Q: The target is a TNT domain-containing protein from Amycolatopsis, possibly just one domain of it. How does the starting minibinder sit on it?

Target: MPEYAWPPGELYPEGGTAEGEPEVLAEGVVLDRFGDPRGRVFAPDGTPFARRSLPPPVRDAGYRRYRVLRDLPVWRAVSAPWFGQPGGGERYRAVYSADELVTLGYLADITFEEGAAQ

Starting binder: LTEEELQELIEIGKKQLAPEKLSASRFPDRKKIVKDYKKEFKKQLKKAKKKYDFKKPKQAQIGVFVAAYRAEKKVMKKAKKKHPDVKVEDDYV

Predicted structure:
Amino acid sequence: MPEYAWPPGELYPEGGTAEGEPEVLAEGVVLDRFGDPRGRVFAPDGTPFARRSLPPPVRDAGYRRYRVLRDLPVWRAVSAPWFGQPGGGERYRAVYSADELVTLGYLADITFEEGAAQ
Amino acid sequence: LTEEELQELIEIGKKQLAPEKLSASRFPDRKKIVKDYKKEFKKQLKKAKKKYDFKKPKQAQIGVFVAAYRAEKKVMKKAKKKHPDVKVEDDYV
Repeated sequence: MPEYAWPPGELYPEGGTAEGEPEVLAEGVVLDRFGDPRGRVFAPDGTPFARRSLPPPVRDAGYRRYRVLRDLPVWRAVSAPWFGQPGGGERYRAVYSADELVTLGYLADITFEEGAAQ
Repeated sequence: LTEEELQELIEIGKKQLAPEKLSASRFPDRKKIVKDYKKEFKKQLKKAKKKYDFKKPKQAQIGVFVAAYRAEKKVMKKAKKKHPDVKVEDDYV
């Protein structure tokens, strides 16, 4: 039953205020995300949760930080206001999930590395 | 970007909706959805090769990714319309 009312894709492509654009994230860029590691959506490291326009329970569903190890193509969009959240943060959707990107060598999981993402 | 790396990116794009991928696996006709995706990816790759210069590594990366992205969006839009009760929300996050 707990289905979220996701932003309709016709009005909010990629959950954003506009369609978005492809971008290549360079080696060294730091990302993070909330949620199960099988998700494909990231944000710039440190983006406040409210700017991500995610359902509130996702805040407690896990948190990981990643460093890009080699050029990573993503679809970049700006999160629309949704779920009672203001949005406005950048969101990146990749082809593979976070855990797949780590296995493939595109990302390193740096969640607990001191100074890596600071 | 070497030729081997480009072929790897193309293979990744072709397999995005493979049976082991979560979004397609929830649909009762997932094998057809994967087949349709692979066919659509080839079409989108041809369009991307007209728009991006695949001799330039960054443009080739973008072109392959755009092809995969647009193929997924098109195939999944049709699949969601055909099966409106199938839950795919975890791909959204």

A: Structures and binding effects here are all computed, not measured. The binder's fourth helix crosses the target's strands, with F65 against target P73, V74, W75 and V95, and E72 pairing with target R40 and R93. Its tail rests on target W6, while its first two helices reach target Y96 and E100.

Q: Binder loop residue K15 grazes target Y96, and D90 in the tail has no lasting contact. What do K15L and D90E do?

A: Predicted affinity rises, and this design becomes the baseline. L15 makes no stable contact, while the longer E90 reaches target W6. That may help, though the replacements' effects cannot be separated.

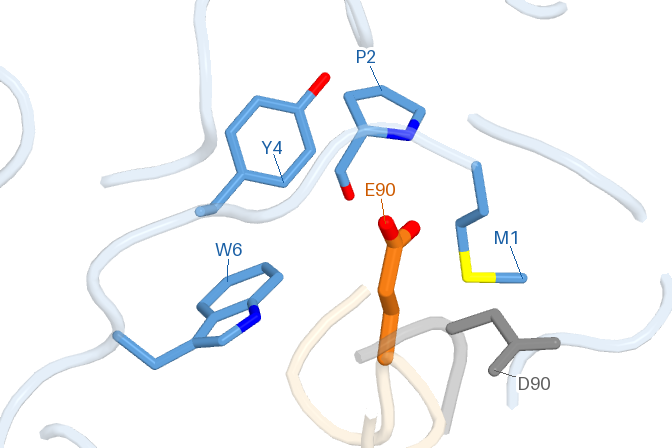
D90E beside target W6, with the old side chain gray, the new one orange and target residues blue. The close-ups each come from a single predicted structure, whose polar contacts are dashed; the description keeps to bonds found in a majority of the models.

Q: Next are Q61I, I62H and Y69Q in the fourth helix. Q61 touches target D71 and P73, I62 covers target P22 and V24, and Y69 meets target E14, W75 and R93.

A: Predicted binding is much weaker. The binder shifts: I61 meets target Y106, H62 hardly reaches the surface, and Q69 lies on target W75 and V95. Lost hydrogen bonds and poorer nonpolar packing may both contribute.

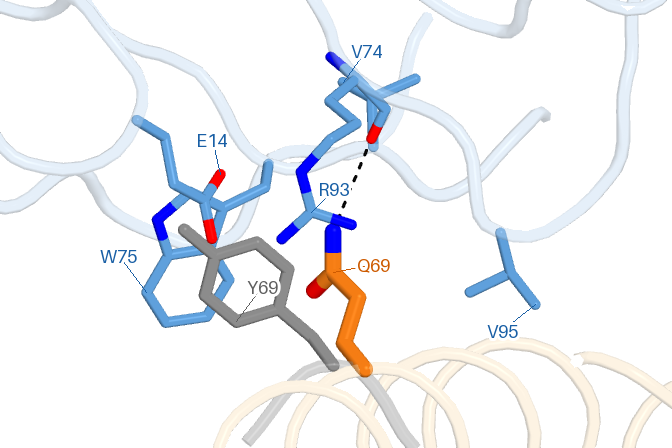
Y69Q near target E14, W75 and R93.

Q: What about A68Q, Y69D and V93I? A68 brushes target V95, Y69 hydrogen-bonds to target E14, and the terminal V93 touches target W6.

A: This scores above the baseline and replaces it. Q68 hydrogen-bonds to target Y96, D69 forms a salt bridge with target R93 despite the nearby acidic E14, and I93 extends to target L54 and R33. Any of these could contribute.

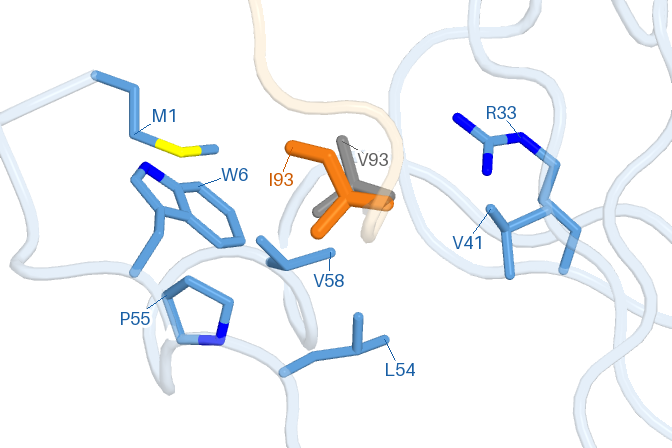
V93I among target W6, R33 and L54.

Q: K58 in the fourth helix skims target V24, and the tail's Y92 lies against target W6, P7, E14 and G15. How do K58P and Y92L fare?

A: The modelled interaction gets weaker. P58 still skims target V24, but L92 keeps only target W6. Leucine lacks tyrosine's broad ring and the hydroxyl that can bond to the target's P7 backbone, a likely cost.

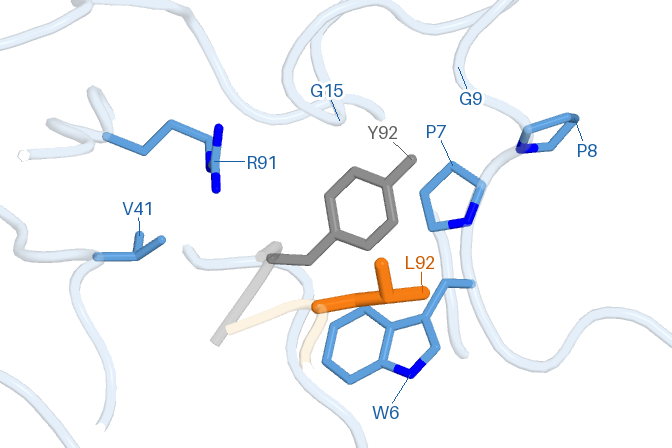
Y92L near target W6, P7 and G15.

Q: And Q68M with E72Q? Q68 hydrogen-bonds to target Y96, and E72 pairs with target R40.

A: Predicted affinity falls sharply. M68 packs against target V95 and Y96 without the hydrogen bond, and Q72 offers target R40 only a neutral partner. Both polar interactions are diminished, and either may be responsible.

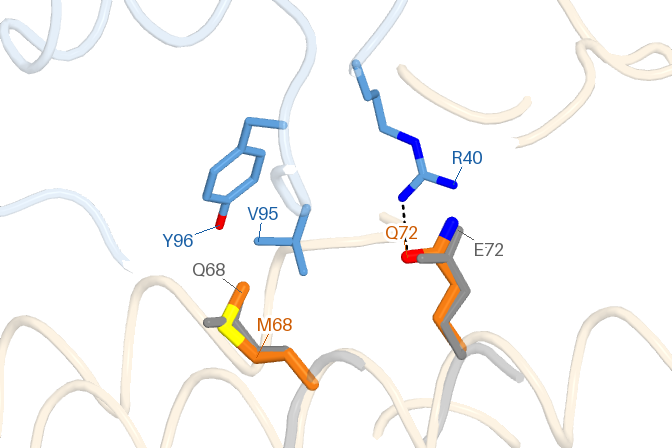
Q68M and E72Q with target R40, V95 and Y96.

Q: Consider E72D and I93L, where E72 bridges to target R40 and I93 touches target W6, L54 and R33.

A: The design scores below the baseline. D72 keeps the salt bridge, but L93 loses target L54, and binder contacts with target V95 and Y96 slip elsewhere. Side-chain reach and shape may matter even when chemistry is conserved.

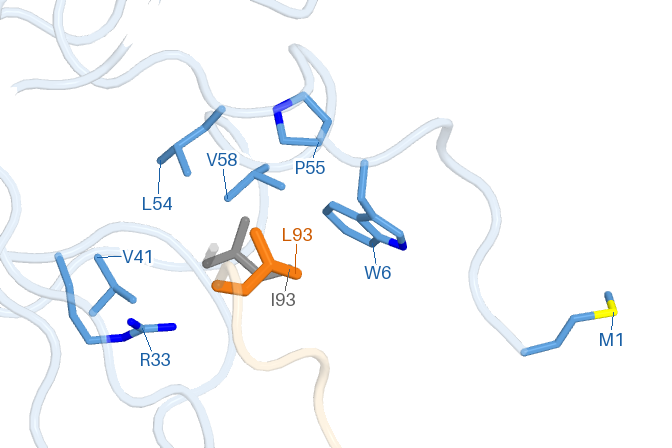
I93L near target W6 and L54.

Q: F65 fills the target patch around W75, K73 pairs with target E14, and the tail's D91 bonds through its backbone to target R91. What follows from F65L, K73Y and D91E?

A: The modelled interaction gets far weaker. L65 retains most of the patch, whereas Y73 and E91 find no steady partners. Losing their polar links is a plausible cause, though leucine may also fit less well.

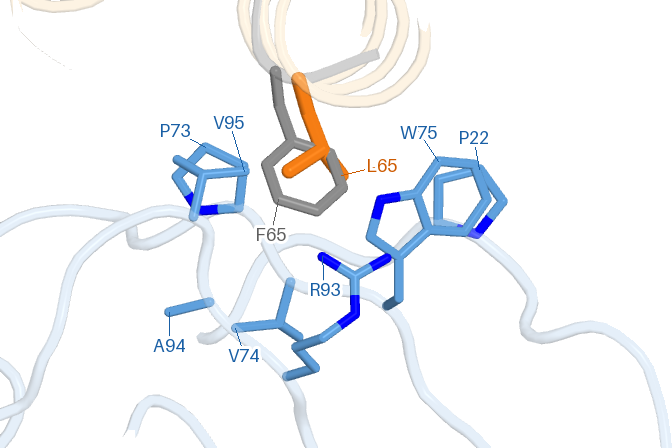
F65L against target P73, V74, W75 and V95.

Q: How about G13F and D69G? Loop residue G13 is just within reach of target Y96, and D69 pairs with target R93.

A: Predicted binding is much weaker, and the placement is too uncertain to read contacts from. Glycine removes the charge and tends to destabilize helices, while phenylalanine might strain the loop.

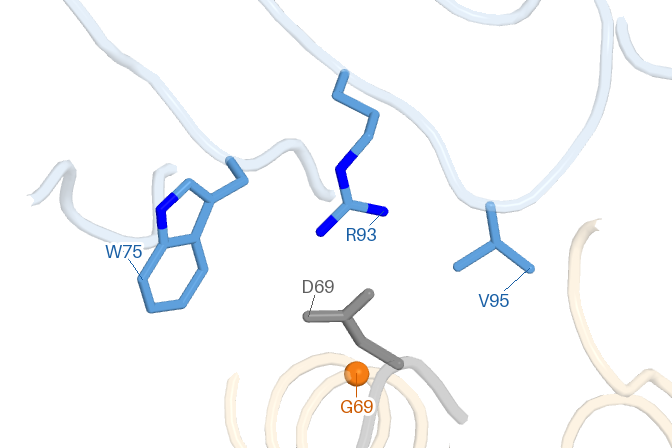
D69G with target W75, R93 and V95.

Q: Now take K21R, E90D and I93M. K21 in the second helix pairs with target E100, E90 touches target W6, and I93 sits on target W6 and L54.

A: Predicted affinity rises, so these replacements enter the baseline. M93 reaches target V58 and makes backbone hydrogen bonds with target R40 and V41, perhaps anchoring the tail better. R21 lies against target R40 despite their like charges, and D90 loses contact. Binder L17 and P19 also settle on target Y96, so the credit is uncertain.

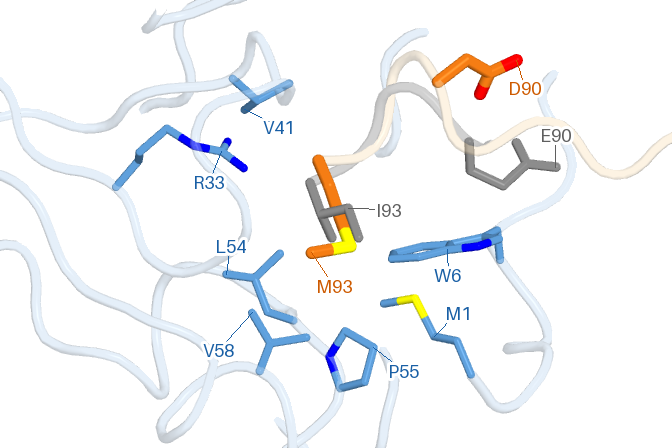
I93M and E90D with target W6, V41 and V58.

Q: E4 in the first helix grazes target R70, and loop residue P19 rests on target V95 and Y96. What happens with E4D and P19L?

A: They score far below the baseline. Neither new residue holds a contact, and binder L17 and E20 lose their backbone bonds to the target. Proline's rigidity may be what shapes this loop.

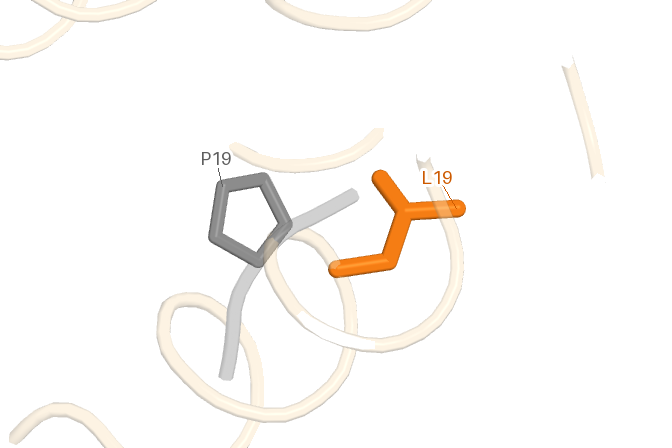
P19L, with the old binder overlaid on the new pose and no target residue near enough to draw.

Q: What of E3K, R21K and K32E? E3 brushes target T103, R21 lies on target R40, and K32 in the third helix has no regular partner.

A: Predicted affinity drops steeply. The pose moves, K21 bonds through its backbone to target Y96, and K3 and E32 hold no contacts. Binder P19 and E20 lose interactions too, but which replacement drives the shift is unclear.

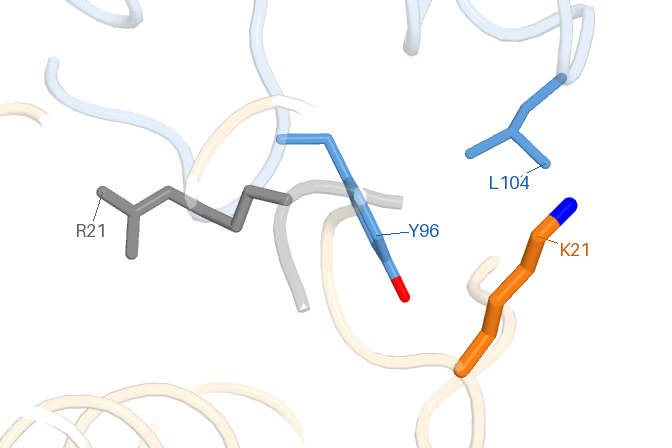
R21K near target Y96 and L104, with the old binder overlaid on the new pose.

Q: Loop residue L17 touches target Y96 and L104, and the tail's E89 touches target M1. Do L17M and E89R change things?

A: Predicted binding is about the same, and the baseline stays. M17 preserves leucine's contacts. R89 pairs with target D36 but also approaches the positive target R38, effects that may cancel.

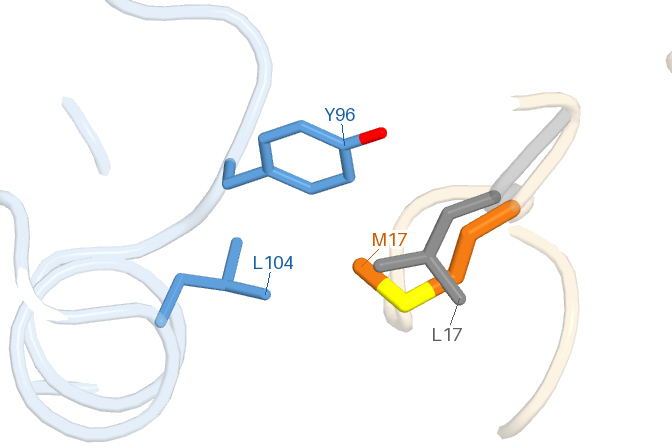
L17M beside target Y96 and L104.

Q: And P19K with Y92I? P19 sits on target V95 and Y96, and Y92 spans target W6, P7, E14 and G15.

A: The modelled interaction weakens greatly. K19 loses contact, and I92 packs only against target W6. This echoes the leucine replacements at both positions, suggesting that proline's constraint and tyrosine's breadth are useful.

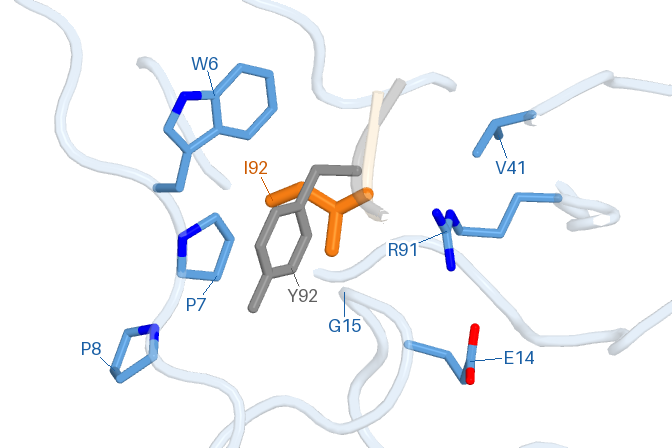
Y92I near target W6, P7 and E14.

Q: Q7 in the first helix hydrogen-bonds to target L104 and Y106, and E20 in the second has a backbone bond to target E100. What do Q7M and E20N give?

A: The design scores roughly level with the baseline, which is retained. M7 loses its contacts, while N20 keeps the backbone bond without a like-charge clash. These might offset each other, or neither may matter much.

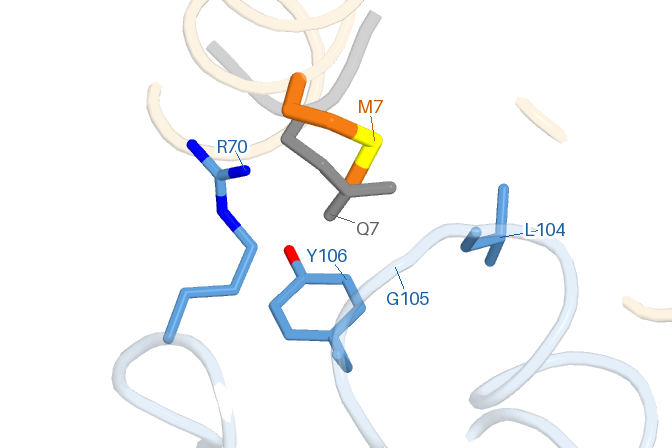
Q7M near target R70, L104 and Y106.

Q: Next come Q61E and D91P. Q61 lightly touches target V24, D71 and P73, while D91 pairs with target R40 and bonds to target R91.

A: Predicted affinity falls. E61 brings negative charge beside target D71, and P91 gives up both the salt bridge and the backbone bond. Either could explain the decline.

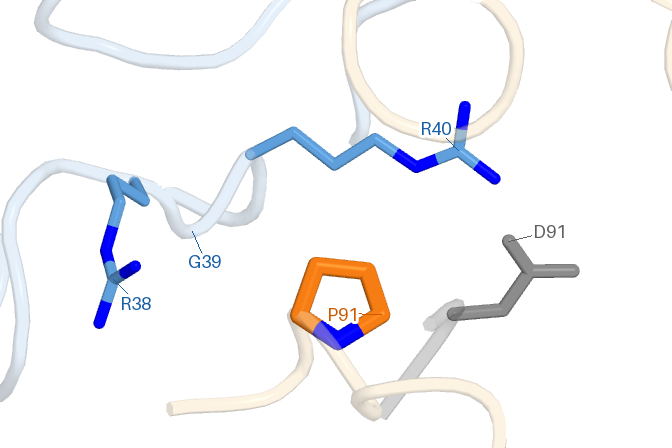
D91P near target R38, G39 and R40, with the old binder overlaid on the new pose.

Q: What about L6F, I10V and D91M? In the first helix, L6 has no lasting contact and I10 skims target Y96, L104 and Y106; D91 bridges to target R40.

A: Predicted binding is weaker. F6 and V10 make no stable contacts, and M91 merely leans on target R93. This arginine-rich area probably suits aspartate, although glutamate also failed to hold contacts here.

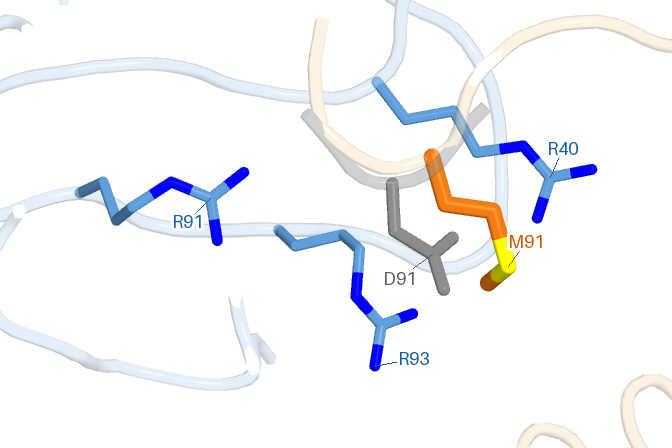
D91M among target R40, R91 and R93.

Q: E3 grazes target T103, and F65 covers the target patch around W75. How do E3Y and F65M compare?

A: The modelled interaction gets stronger, and both are carried forward. Y3 hydrogen-bonds to the target's T103 backbone, and binder Q7 and E11 gain contacts with target R70. Flexible M65 keeps nearly all of the patch. A better-seated first helix may be the reason, though neither replacement is isolated.

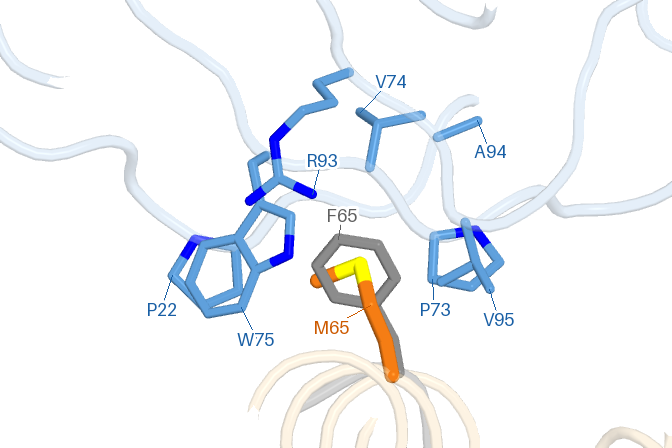
F65M against target P22, W75 and V95.

Q: Consider A18D, E20L and D69N. Loop residue A18 brushes target Y96 and E100, E20 bonds to target E100, and D69 pairs with target R93.

A: Predicted affinity falls a long way. D18 and L20 lack steady contacts, N69 trades the salt bridge for a hydrogen bond, and the first helix loses contacts. The missing charge may contribute, as may an acid introduced near target E100.

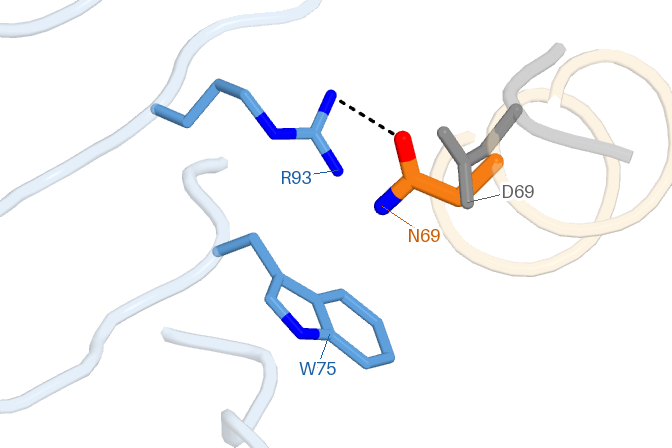
D69N beside target W75 and R93.

Q: What do M65F and M93V do? M65 occupies the target's W75 patch, and M93 touches target W6, P55, V58 and R33.

A: This scores below the baseline. F65 regains target A94, but V93 keeps only target W6, and binder Y3 and Q7 lose hydrogen bonds. Valine's short reach is a plausible cause, though the returning ring could also shift the first helix.

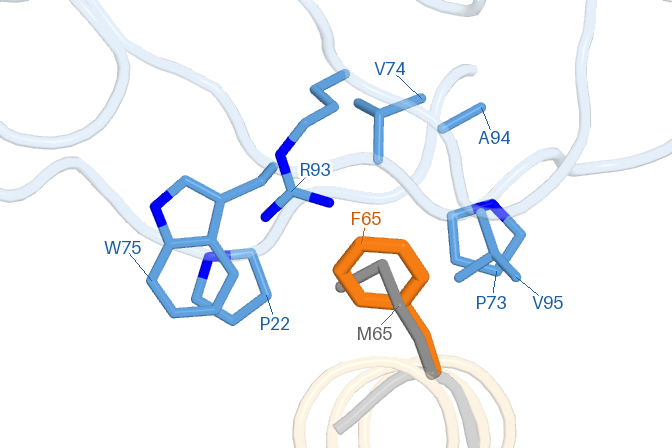
M65F near target W75, A94 and V95.

Q: Which design comes out best overall?

A: The one that adds E3Y and F65M. Relative to the start it also carries K15L, K21R, A68Q, Y69D and V93M. Its predicted binding is far stronger, with a confidently modelled interface.

Final binder: LTYEELQELIEIGKLQLAPERLSASRFPDRKKIVKDYKKEFKKQLKKAKKKYDFKKPKQAQIGVMVAQDRAEKKVMKKAKKKHPDVKVEDDYM

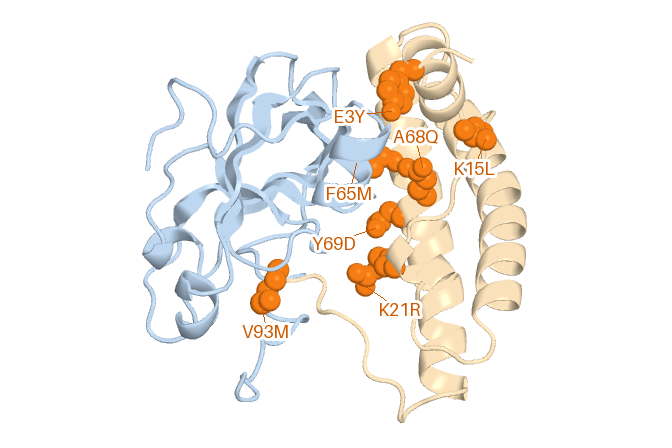
The final complex, with the target pale blue, the binder pale orange and side chains differing from the start as orange spheres.

Q: What does this target want from a binder?

A: The predictions favor a nonpolar center, with binder I62, M65 and V66 covering target P22, V24 and W75. Around it they favor binder D69 facing target R93, E72 and D91 facing target R40, K73 facing target E14, and Q68 bonding to target Y96. The tail does best with a broad tyrosine at 92 and a long methionine at 93, both against target W6. On the other flank, binder P19 appears to hold its loop on target Y96, and Y3 reaches target T103.

Since replacements come in groups, individual preferences remain inferences. The predictions argue against neutralizing those acids, replacing the proline at 19, shrinking 92 or 93, or adding negative charge beside target D71.